# Designing a minibinder against a ParE toxin

## The site

How can one small protein complement exposed backbone, greasy side chains and charges of both signs at once? This site on toxin ParE1/3/4 from Microcella offered all three: a strand available for hydrogen bonding, a nonpolar patch of leucine, isoleucine and methionine, and helices studded with lysine, arginine and glutamate. Covering such a surface displaces water, and polar groups that lose water need new partners.

Target sequence: MSGAGRLLRVAAEAKDDLRQLLEWSGTSYGPGARDDYEELIEQAIMALLANPEVQGSRRRDELSRGVRSFHLRGVLRRTVSDPRHALYFRYDDRTLTLLRVLHERQDPRL

Starting 75-residue binder: MELSEEKKKKVESLDALADALGVEIREVNVKGDIEIELNGKPVTAKSLQKLPKEQAIRIISLIVRAGELLEKINQ

In silico complex, binder last:
Amino acid sequence: MSGAGRLLRVAAEAKDDLRQLLEWSGTSYGPGARDDYEELIEQAIMALLANPEVQGSRRRDELSRGVRSFHLRGVLRRTVSDPRHALYFRYDDRTLTLLRVLHERQDPRL
Amino acid sequence: MELSEEKKKKVESLDALADALGVEIREVNVKGDIEIELNGKPVTAKSLQKLPKEQAIRIISLIVRAGELLEKINQ
């Protein structure tokens, strides 16, 4: 039953990833950039909650069974023009779990 | 007291922010994974779209603050 209202779960590692990304954007480009990244990530999470297999969502079973990725460039009306991070997540009928938020140059092995 | 005054103030601030946004965040395991609900219902695309923009952005901030608090408690 798609659309049954999955819970958003955030893994401890993803919480750390988000903190680091937002701190980096704020210290590097100011509080406006931090806000833009928050909005970008929220838009990505909304898209995945609506459809975990939306265009731009890719299977990544080579990392771990059931893992998918969604590069932030896939957000349609992006608040950040050239984002270089991807969300890594898993989902089932009840839950979408954000596992990691990594720069494209980082090793995504979980 | 089990928590320092600084940690207690951060817990109270996070609770106040979550109350203002109608957000429940709870730790679901010892690793520090959290689940997020809005007004007793799971977070969905619709529930996020219903929030004013400023409030929706605050959900990511709450996730980050929860991680910071958990890190300090576990030190």
């Amino acid at each position: 039953m798609s659309g049954a209202g999955r819970l958003l779960r955030v893994a401890a590692e993803a919480k750390d990833d988000l903190r680091q990304l937002l701190e980096w954007s704020g210290t590097s480009y100011g509080p406006g950039a931090r806000d833009d990244y928050e909005e970008l990530i929220e838009q990505a999470i909304m898209a995945l909650l609506a459809n975990p297999e939306v265009q731009g969502s890719r299977r990544r079973d080579e990392l771990s069974r059931g893992v998918r990725s969604f590069h932030l460039r896939g957000v349609l009306r992006r608040t950040v023009s050239d984002p270089r991070h991807a969300l890594y997540f898993r989902y089932d009928d009840r839950t979408l779990t954000l596992l990691r938020v990594l720069h494209e140059r980082q090793d995504p092995r979980l | 007291m089990e928590l320092s005054e600084e940690k207690k103030k951060k817990v109270e601030s996070l609770d106040a922010l979550a109350d203002a946004l109608g957000v429940e965040i709870r730790e679901v395991n010892v690793k520090g994974d959290i689940e997020i609900e809005l007004n007793g219902k799971p977070v969905t695309a619709k529930s996020l779209q219903k929030l004013p923009k400023e409030q929706a952005i605050r959900i990511i901030s709450l996730i980050v603050r929860a991680g910071e608090l958990l890190e300090k408690i576990n030190q």

All structures and binding effects described here were computed, not measured.

At the start, the binder's strand 2 paired with the target's strand at Leu8 and Val10. Its helix 3 lay near target Met46, and its helix 4 ran across the target's helices. Each trial was built on, and compared with, the best design up to that point, called the current lead.

## Helix 4 and the target's helical face

Trial 1, V64I, was predicted to diminish binding. Binder Val64, in helix 4, had rested against target Leu18 and Arg19, whereas the variant could not be placed reliably on the target. Isoleucine adds only one carbon, which may have been awkward in this arrangement. Valine stayed.

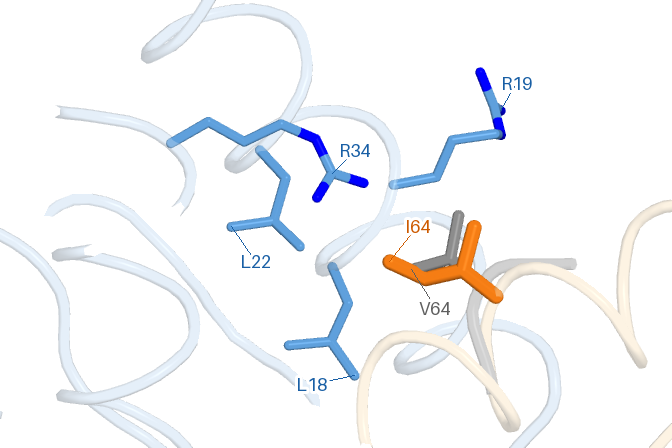
V64I beside target Leu18, Arg19, Leu22 and Arg34, with the old side chain in gray, the new one in orange and target residues in blue. Here and below, any dashes link polar atoms that lie close in one sampled model; a bond that most other predictions lack is treated as absent in the text.

With A45V/E68R in trial 2, computed binding went down. Binder Ala45, in helix 3, had touched target Met46 and Ala50, while Glu68, in helix 4, lay against target Arg19 and near the like-charged Glu23. Arginine could relieve that repulsion but create another with Arg19, and valine needs more room than alanine. No dependable complex emerged to separate these possibilities, and both substitutions were dropped.

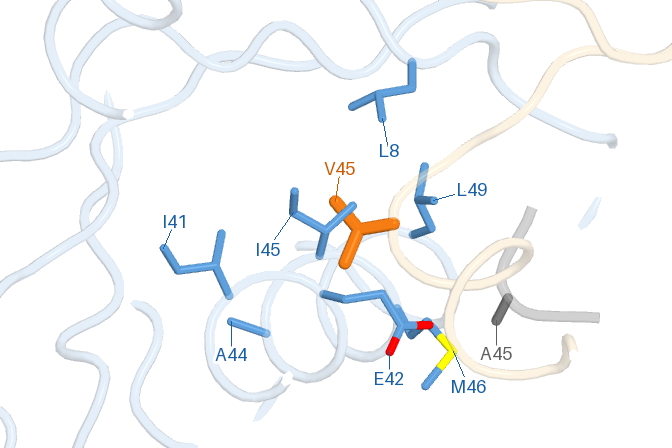
A45V near target Ile45, Met46 and Leu49, with the variant laid onto the earlier design's pose.

Trial 3 introduced S61G, which was predicted to boost binding. Binder Ser61, in helix 4, had hydrogen-bonded to target Glu38, which glycine only grazed. Binder Arg58 now lay against Glu38 and formed a salt bridge with target Glu39, and binder Val43 reached target Leu49, although binder Ile57 and Ile60 left Glu38. Removing the side chain perhaps let the helix settle more favorably, outweighing the lost hydrogen bond. This variant became the current lead.

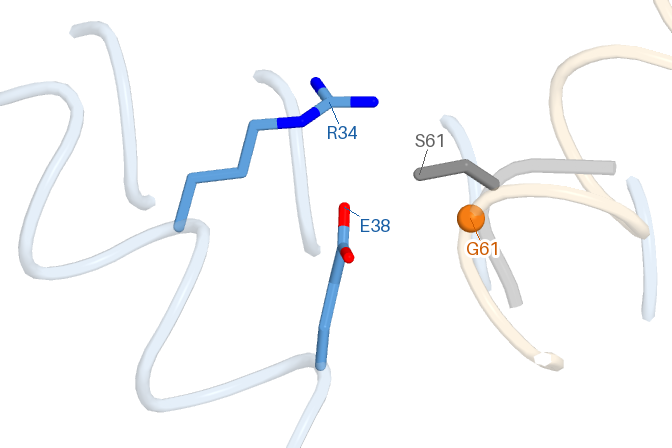
S61G with target Arg34 and Glu38.

E68G, in trial 4, was predicted to be severely damaging. Glycine removed the binder side chain lying against target Arg19, and the binding mode became uncertain. Glu68's contact, or its support of the helix, apparently mattered more than any repulsion from target Glu23, so it was retained.

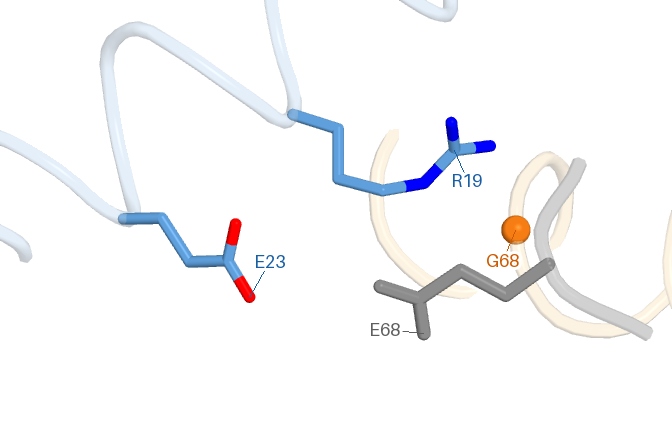
E68G with target Arg19 and Glu23.

## Strand 2, helix 3 and the neighboring stretch of helix 4

In trial 5, E37F/I57M sent computed binding sharply up. Binder Glu37, in strand 2, had touched target Leu7, but phenylalanine found no lasting partner. In helix 4, Ile57 had lacked a steady contact, whereas Met57 lay against target Glu42 and Gln43, plausibly because a flexible, unbranched chain can follow the carbon stems of polar residues.

The binder also shifted: its Asp33 gained contact with target Arg9, and its Glu35 and Pro42 with Leu7, while its Ile36 lost the backbone pairing with Leu8. Neither substitution was tested alone, so neither could take the credit. Both entered the current lead.

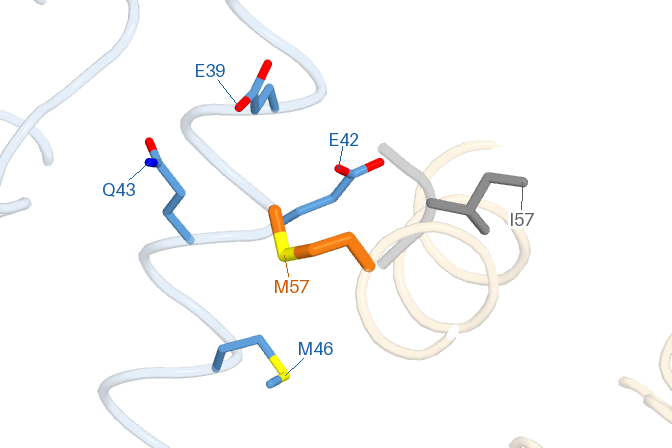
I57M near target Glu42, Gln43 and Met46, with the old binder laid onto the new pose.

Trial 6, N29D/R65M, was predicted to diminish binding greatly. Binder Asn29, in a loop, had only brushed target Arg9, but Arg65, in helix 4, had formed a salt bridge with target Glu38. Methionine offers a long chain without the positive charge, so losing that pairing was a likely cause, though the aspartate may have contributed. The variant had no trustworthy placement and was discarded.

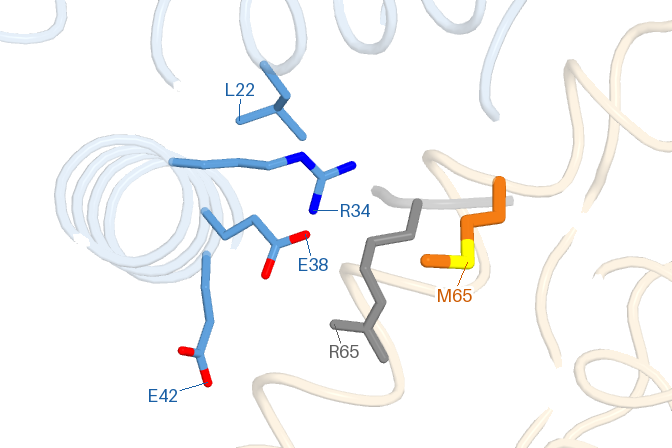
R65M near target Arg34, Glu38 and Glu42.

Computed binding fell steeply with V43A/A45Q in trial 7. Binder loop position 43 skimmed the target's strand as either valine or alanine. Binder Ala45, however, now sat against target Ala4 and Leu49 and made a backbone hydrogen bond with Arg6. Gln45 instead touched Met46 and Leu49, and in the shifted complex both that bond and the one from binder Lys46 to target Ala4 disappeared. The larger side chain may have displaced this backbone pairing, and new contacts elsewhere did not compensate. The current lead stood.

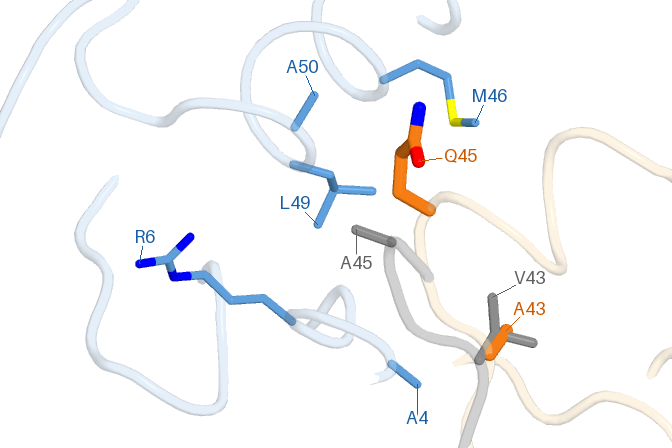
V43A/A45Q with target Ala4, Arg6, Met46 and Leu49.

Trial 8 combined T44W/K46I and was predicted to be highly damaging. At binder loop position 44, tryptophan touched target Gly5, Arg6 and Leu7, just as threonine had. Binder Ile46, in helix 3, touched Gly5 but lacked Lys46's backbone hydrogen bond to target Ala4. Side chains can evidently influence backbone bonds, perhaps by altering local geometry. Despite a new salt bridge between binder Glu27 and target Lys15, neither substitution was kept.

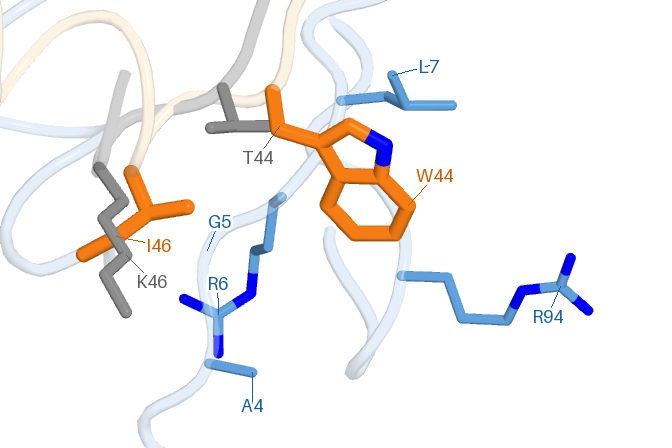
T44W/K46I with target Ala4, Gly5, Arg6 and Leu7.

## The ends of helix 4 and the distant helix 1

G67A/E71S, both in helix 4, was predicted to be advantageous in trial 9. Binder Gly67 had scarcely reached target Lys15 and Arg19; alanine, which also favors helices, settled against Lys15. Binder Glu71 had formed a salt bridge with Arg19, whereas Ser71 touched Lys15 and Arg19 and hydrogen-bonded to both Asp16 and Arg19. A small, neutral hydroxyl plausibly suited this spot between opposite charges.

Elsewhere, binder Glu27 paired with target Lys15, Met57 reached target Met46, and Glu68 reached target Leu22. The two substitutions joined the current lead together, their separate contributions unknown.

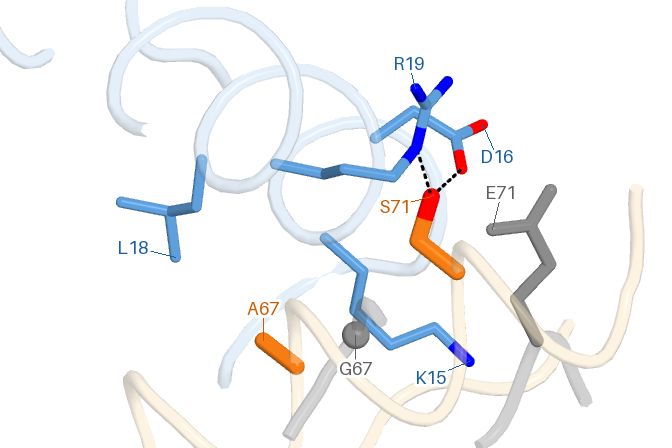
G67A/E71S with target Lys15, Asp16, Leu18 and Arg19.

Trial 10, K7Q/V64I, left computed binding essentially unchanged. Binder position 7, in helix 1, had no steady target contact with either residue. Val64 now only skirted the target, and Ile64 reached its Ile41, Glu42 and Ile45, while binder Thr44 lost target Leu7. Position 64 had different neighbors than in trial 1, which may explain why isoleucine was accommodated here. Added contact brought no net gain, so the current lead was kept.

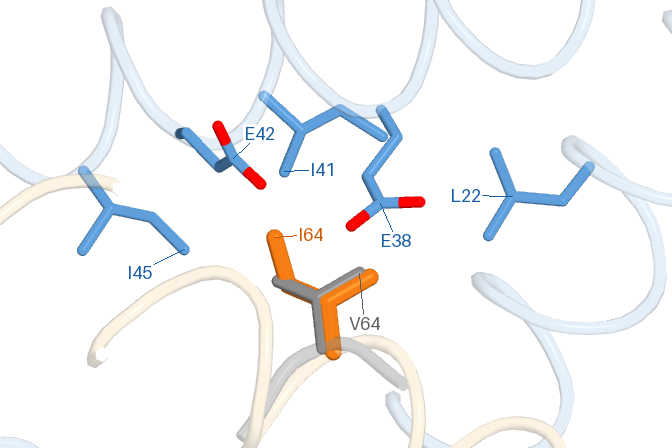
V64I near target Ile41, Glu42 and Ile45.

In trial 11, S13E was predicted to diminish binding. Neither serine nor glutamate at this helix 1 position of the binder engaged the target. Binder Ile73 gained contact with target Asp16, Lys72 lost target Arg19, and Glu68 moved away from target Glu23, but these distant changes did not clearly explain the result. Serine stayed.

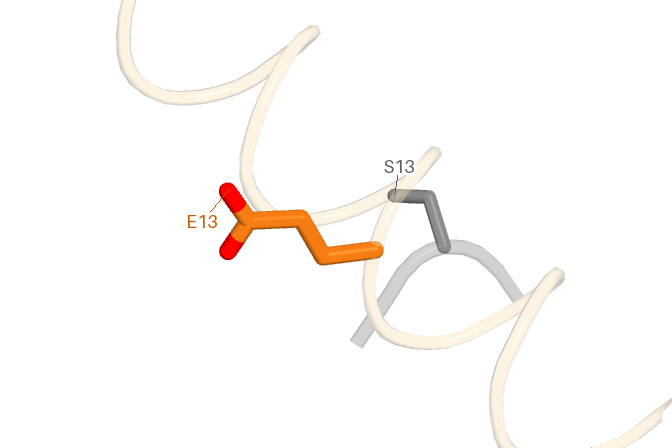
S13E, with the old binder laid onto the new pose and no target residue close enough to be drawn.

Trial 12, E68D/L70I in helix 4, drove computed binding far down. Binder Glu68 had lain against target Arg19 and Leu22 while forming a salt bridge with Arg34. The shorter aspartate kept the bridge but lost the packing, and binder Ser71 lost target Lys15. Position 70 made only glancing contact with Lys15 as either residue. Together with trial 4, this suggested that glutamate's length mattered beyond its charge, although Ile70 could have shared the blame. The pair was rejected.

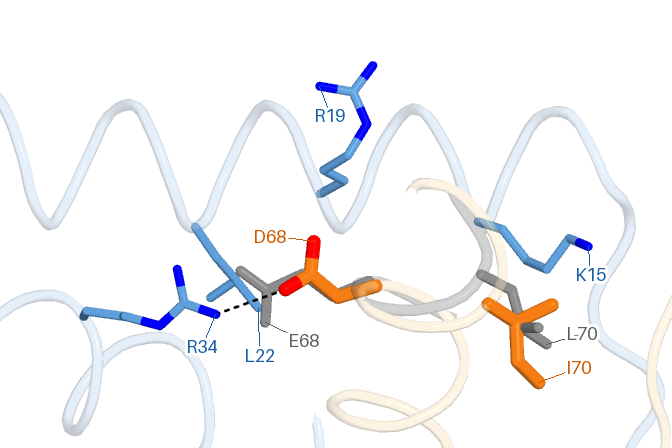
E68D/L70I with target Lys15, Arg19, Leu22 and Arg34.

K53R, in trial 13, was predicted to be tolerated, with no real change in binding. Binder Lys53, early in helix 4, no longer had a steady partner, and arginine merely brushed target Gln43 and Met46. Exchanging positive side chains at the rim apparently mattered little, and lysine remained.

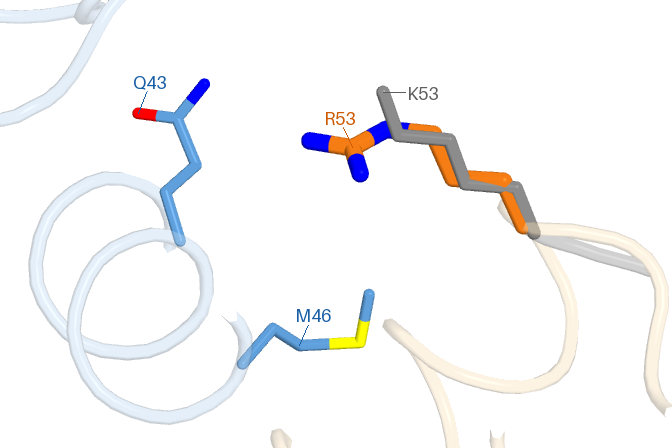
K53R with target Gln43 and Met46.

## The flanks and the nonpolar center

T44L/A67E was predicted to be very damaging in trial 14. In the binder's loop, Leu44 kept target Gly5 and Leu7 but lost threonine's contact with Arg6. In helix 4, Glu67 lay against target Arg19 instead of Lys15, while binder Glu68 lost target Leu22 and Ser71 lost Lys15. Although an acid looks complementary to these basic residues, its bulk may have disturbed the close fit. Neither substitution was adopted.

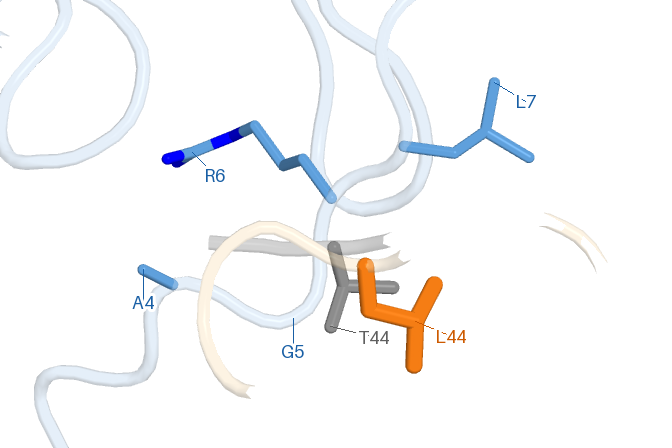
T44L near target Gly5, Arg6 and Leu7.

With A45V/L48Q in trial 15, computed binding dropped heavily, and no convincing complex was found. In helix 3, binder Ala45 had bonded to the backbone of target Arg6 and touched Leu49, while Leu48 lay at the fringe of target Met46 and Leu49. Valine could crowd the former spot, and glutamine would make the latter polar. Every enlargement of position 45 had fared poorly, though always alongside another substitution. The current lead was unchanged.

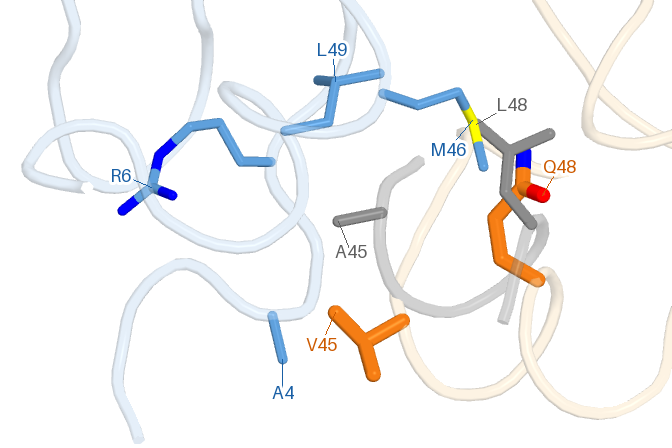
A45V/L48Q near target Arg6, Met46 and Leu49, with the variant laid onto the earlier design's pose.

Trial 16, G32S/S71I, was predicted to diminish binding markedly. Binder Gly32, in a loop, had hydrogen-bonded through its backbone to target Lys15, possibly in a conformation less accessible to serine. Isoleucine at binder position 71 could not reproduce the hydroxyl's hydrogen bonding around target Asp16 and Arg19. With the variant's placement uncertain, either explanation remained possible, and both substitutions were set aside.

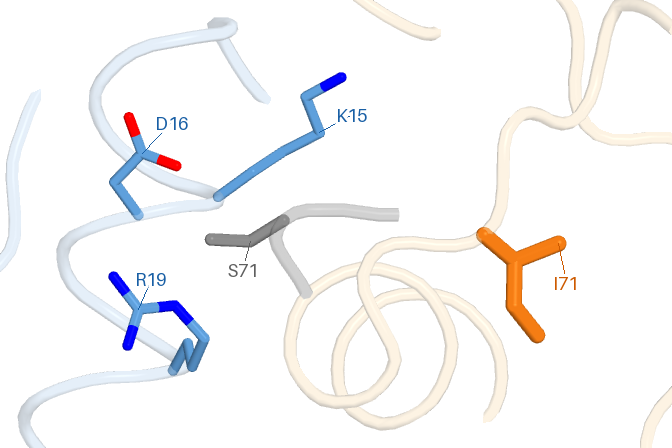
S71I with target Lys15, Asp16 and Arg19, with the variant laid onto the earlier design's pose.

In trial 17, I60Y/Q75R lowered computed binding greatly. Binder Ile60, in helix 4, had nestled against target Glu42, Ile45 and Met46, where tyrosine may have been too large. The binder's terminal Gln75 had touched target Arg19, which another arginine could repel. The variant lacked a well-defined binding mode and was not kept.

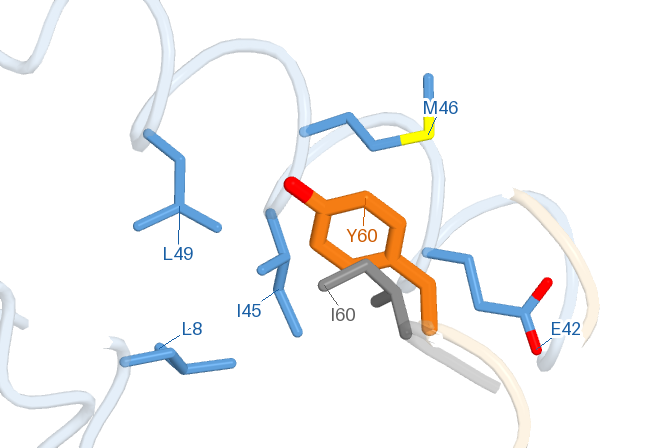
I60Y near target Glu42, Ile45, Met46 and Leu49.

I60N/L70K, in trial 18, was predicted to be strongly damaging. Asparagine put a polar amide at the binder position facing target Ile45 and Met46, and lysine put a positive charge where binder Leu70 had grazed target Lys15. No reliable complex resulted, and the pair was dropped. Both trials at position 60 were consistent with a preference for a medium-sized nonpolar residue, though neither isolated it.

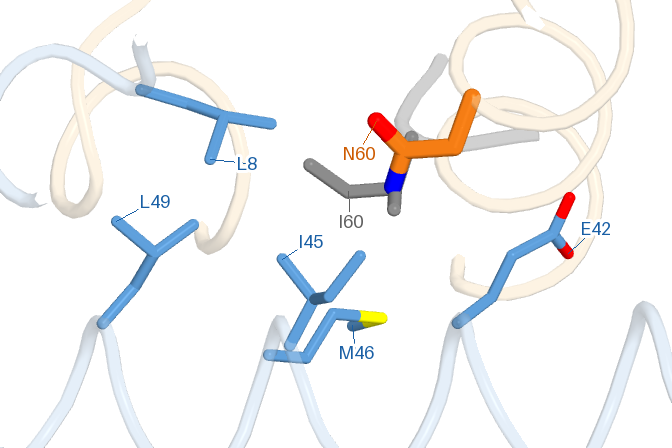
I60N near target Glu42, Ile45, Met46 and Leu49.

## The assembled interface

The best design was the one from trial 9, carrying E37F/I57M/S61G/G67A/E71S. It had a confidently modelled interface and was predicted to bind far better than the starting design.

Final sequence: MELSEEKKKKVESLDALADALGVEIREVNVKGDIEIFLNGKPVTAKSLQKLPKEQAMRIIGLIVRAAELLSKINQ

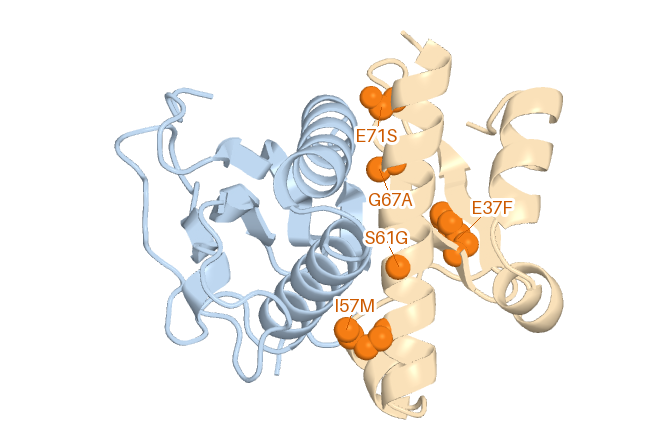
The whole final complex, with the target in pale blue, the binder in pale orange and side chains that differ from the start as orange spheres.

## What this target wants from a binder

Along the target's strand and adjoining loops, the predictions favored preserved backbone hydrogen bonds: binder Ile34 to target Val10, Ala45 to Arg6, and Lys46 to Ala4, with binder Gly32 bonding to target Lys15 nearby. Designs with modest side chains at binder positions 44 and 45 fared best.

Against target Glu42, Ile45 and Met46, they favored aliphatic packing from binder Ile60, with flexible Met57 alongside and glycine at position 61. Around target Lys15, Asp16 and Arg19, they favored small residues, binder Ala67 and the hydrogen-bonding Ser71. The favored charges had both a partner and enough reach: binder Arg65 met target Glu38, and binder Glu68 met target Arg34 while covering Arg19 and Leu22.

The predictions argued against shortening binder Glu68. More tentatively, since these substitutions came in pairs, they argued against enlarging positions 44, 45 or 67, removing the charge at 65, making position 71 nonpolar, or placing an aromatic or polar side chain at 60.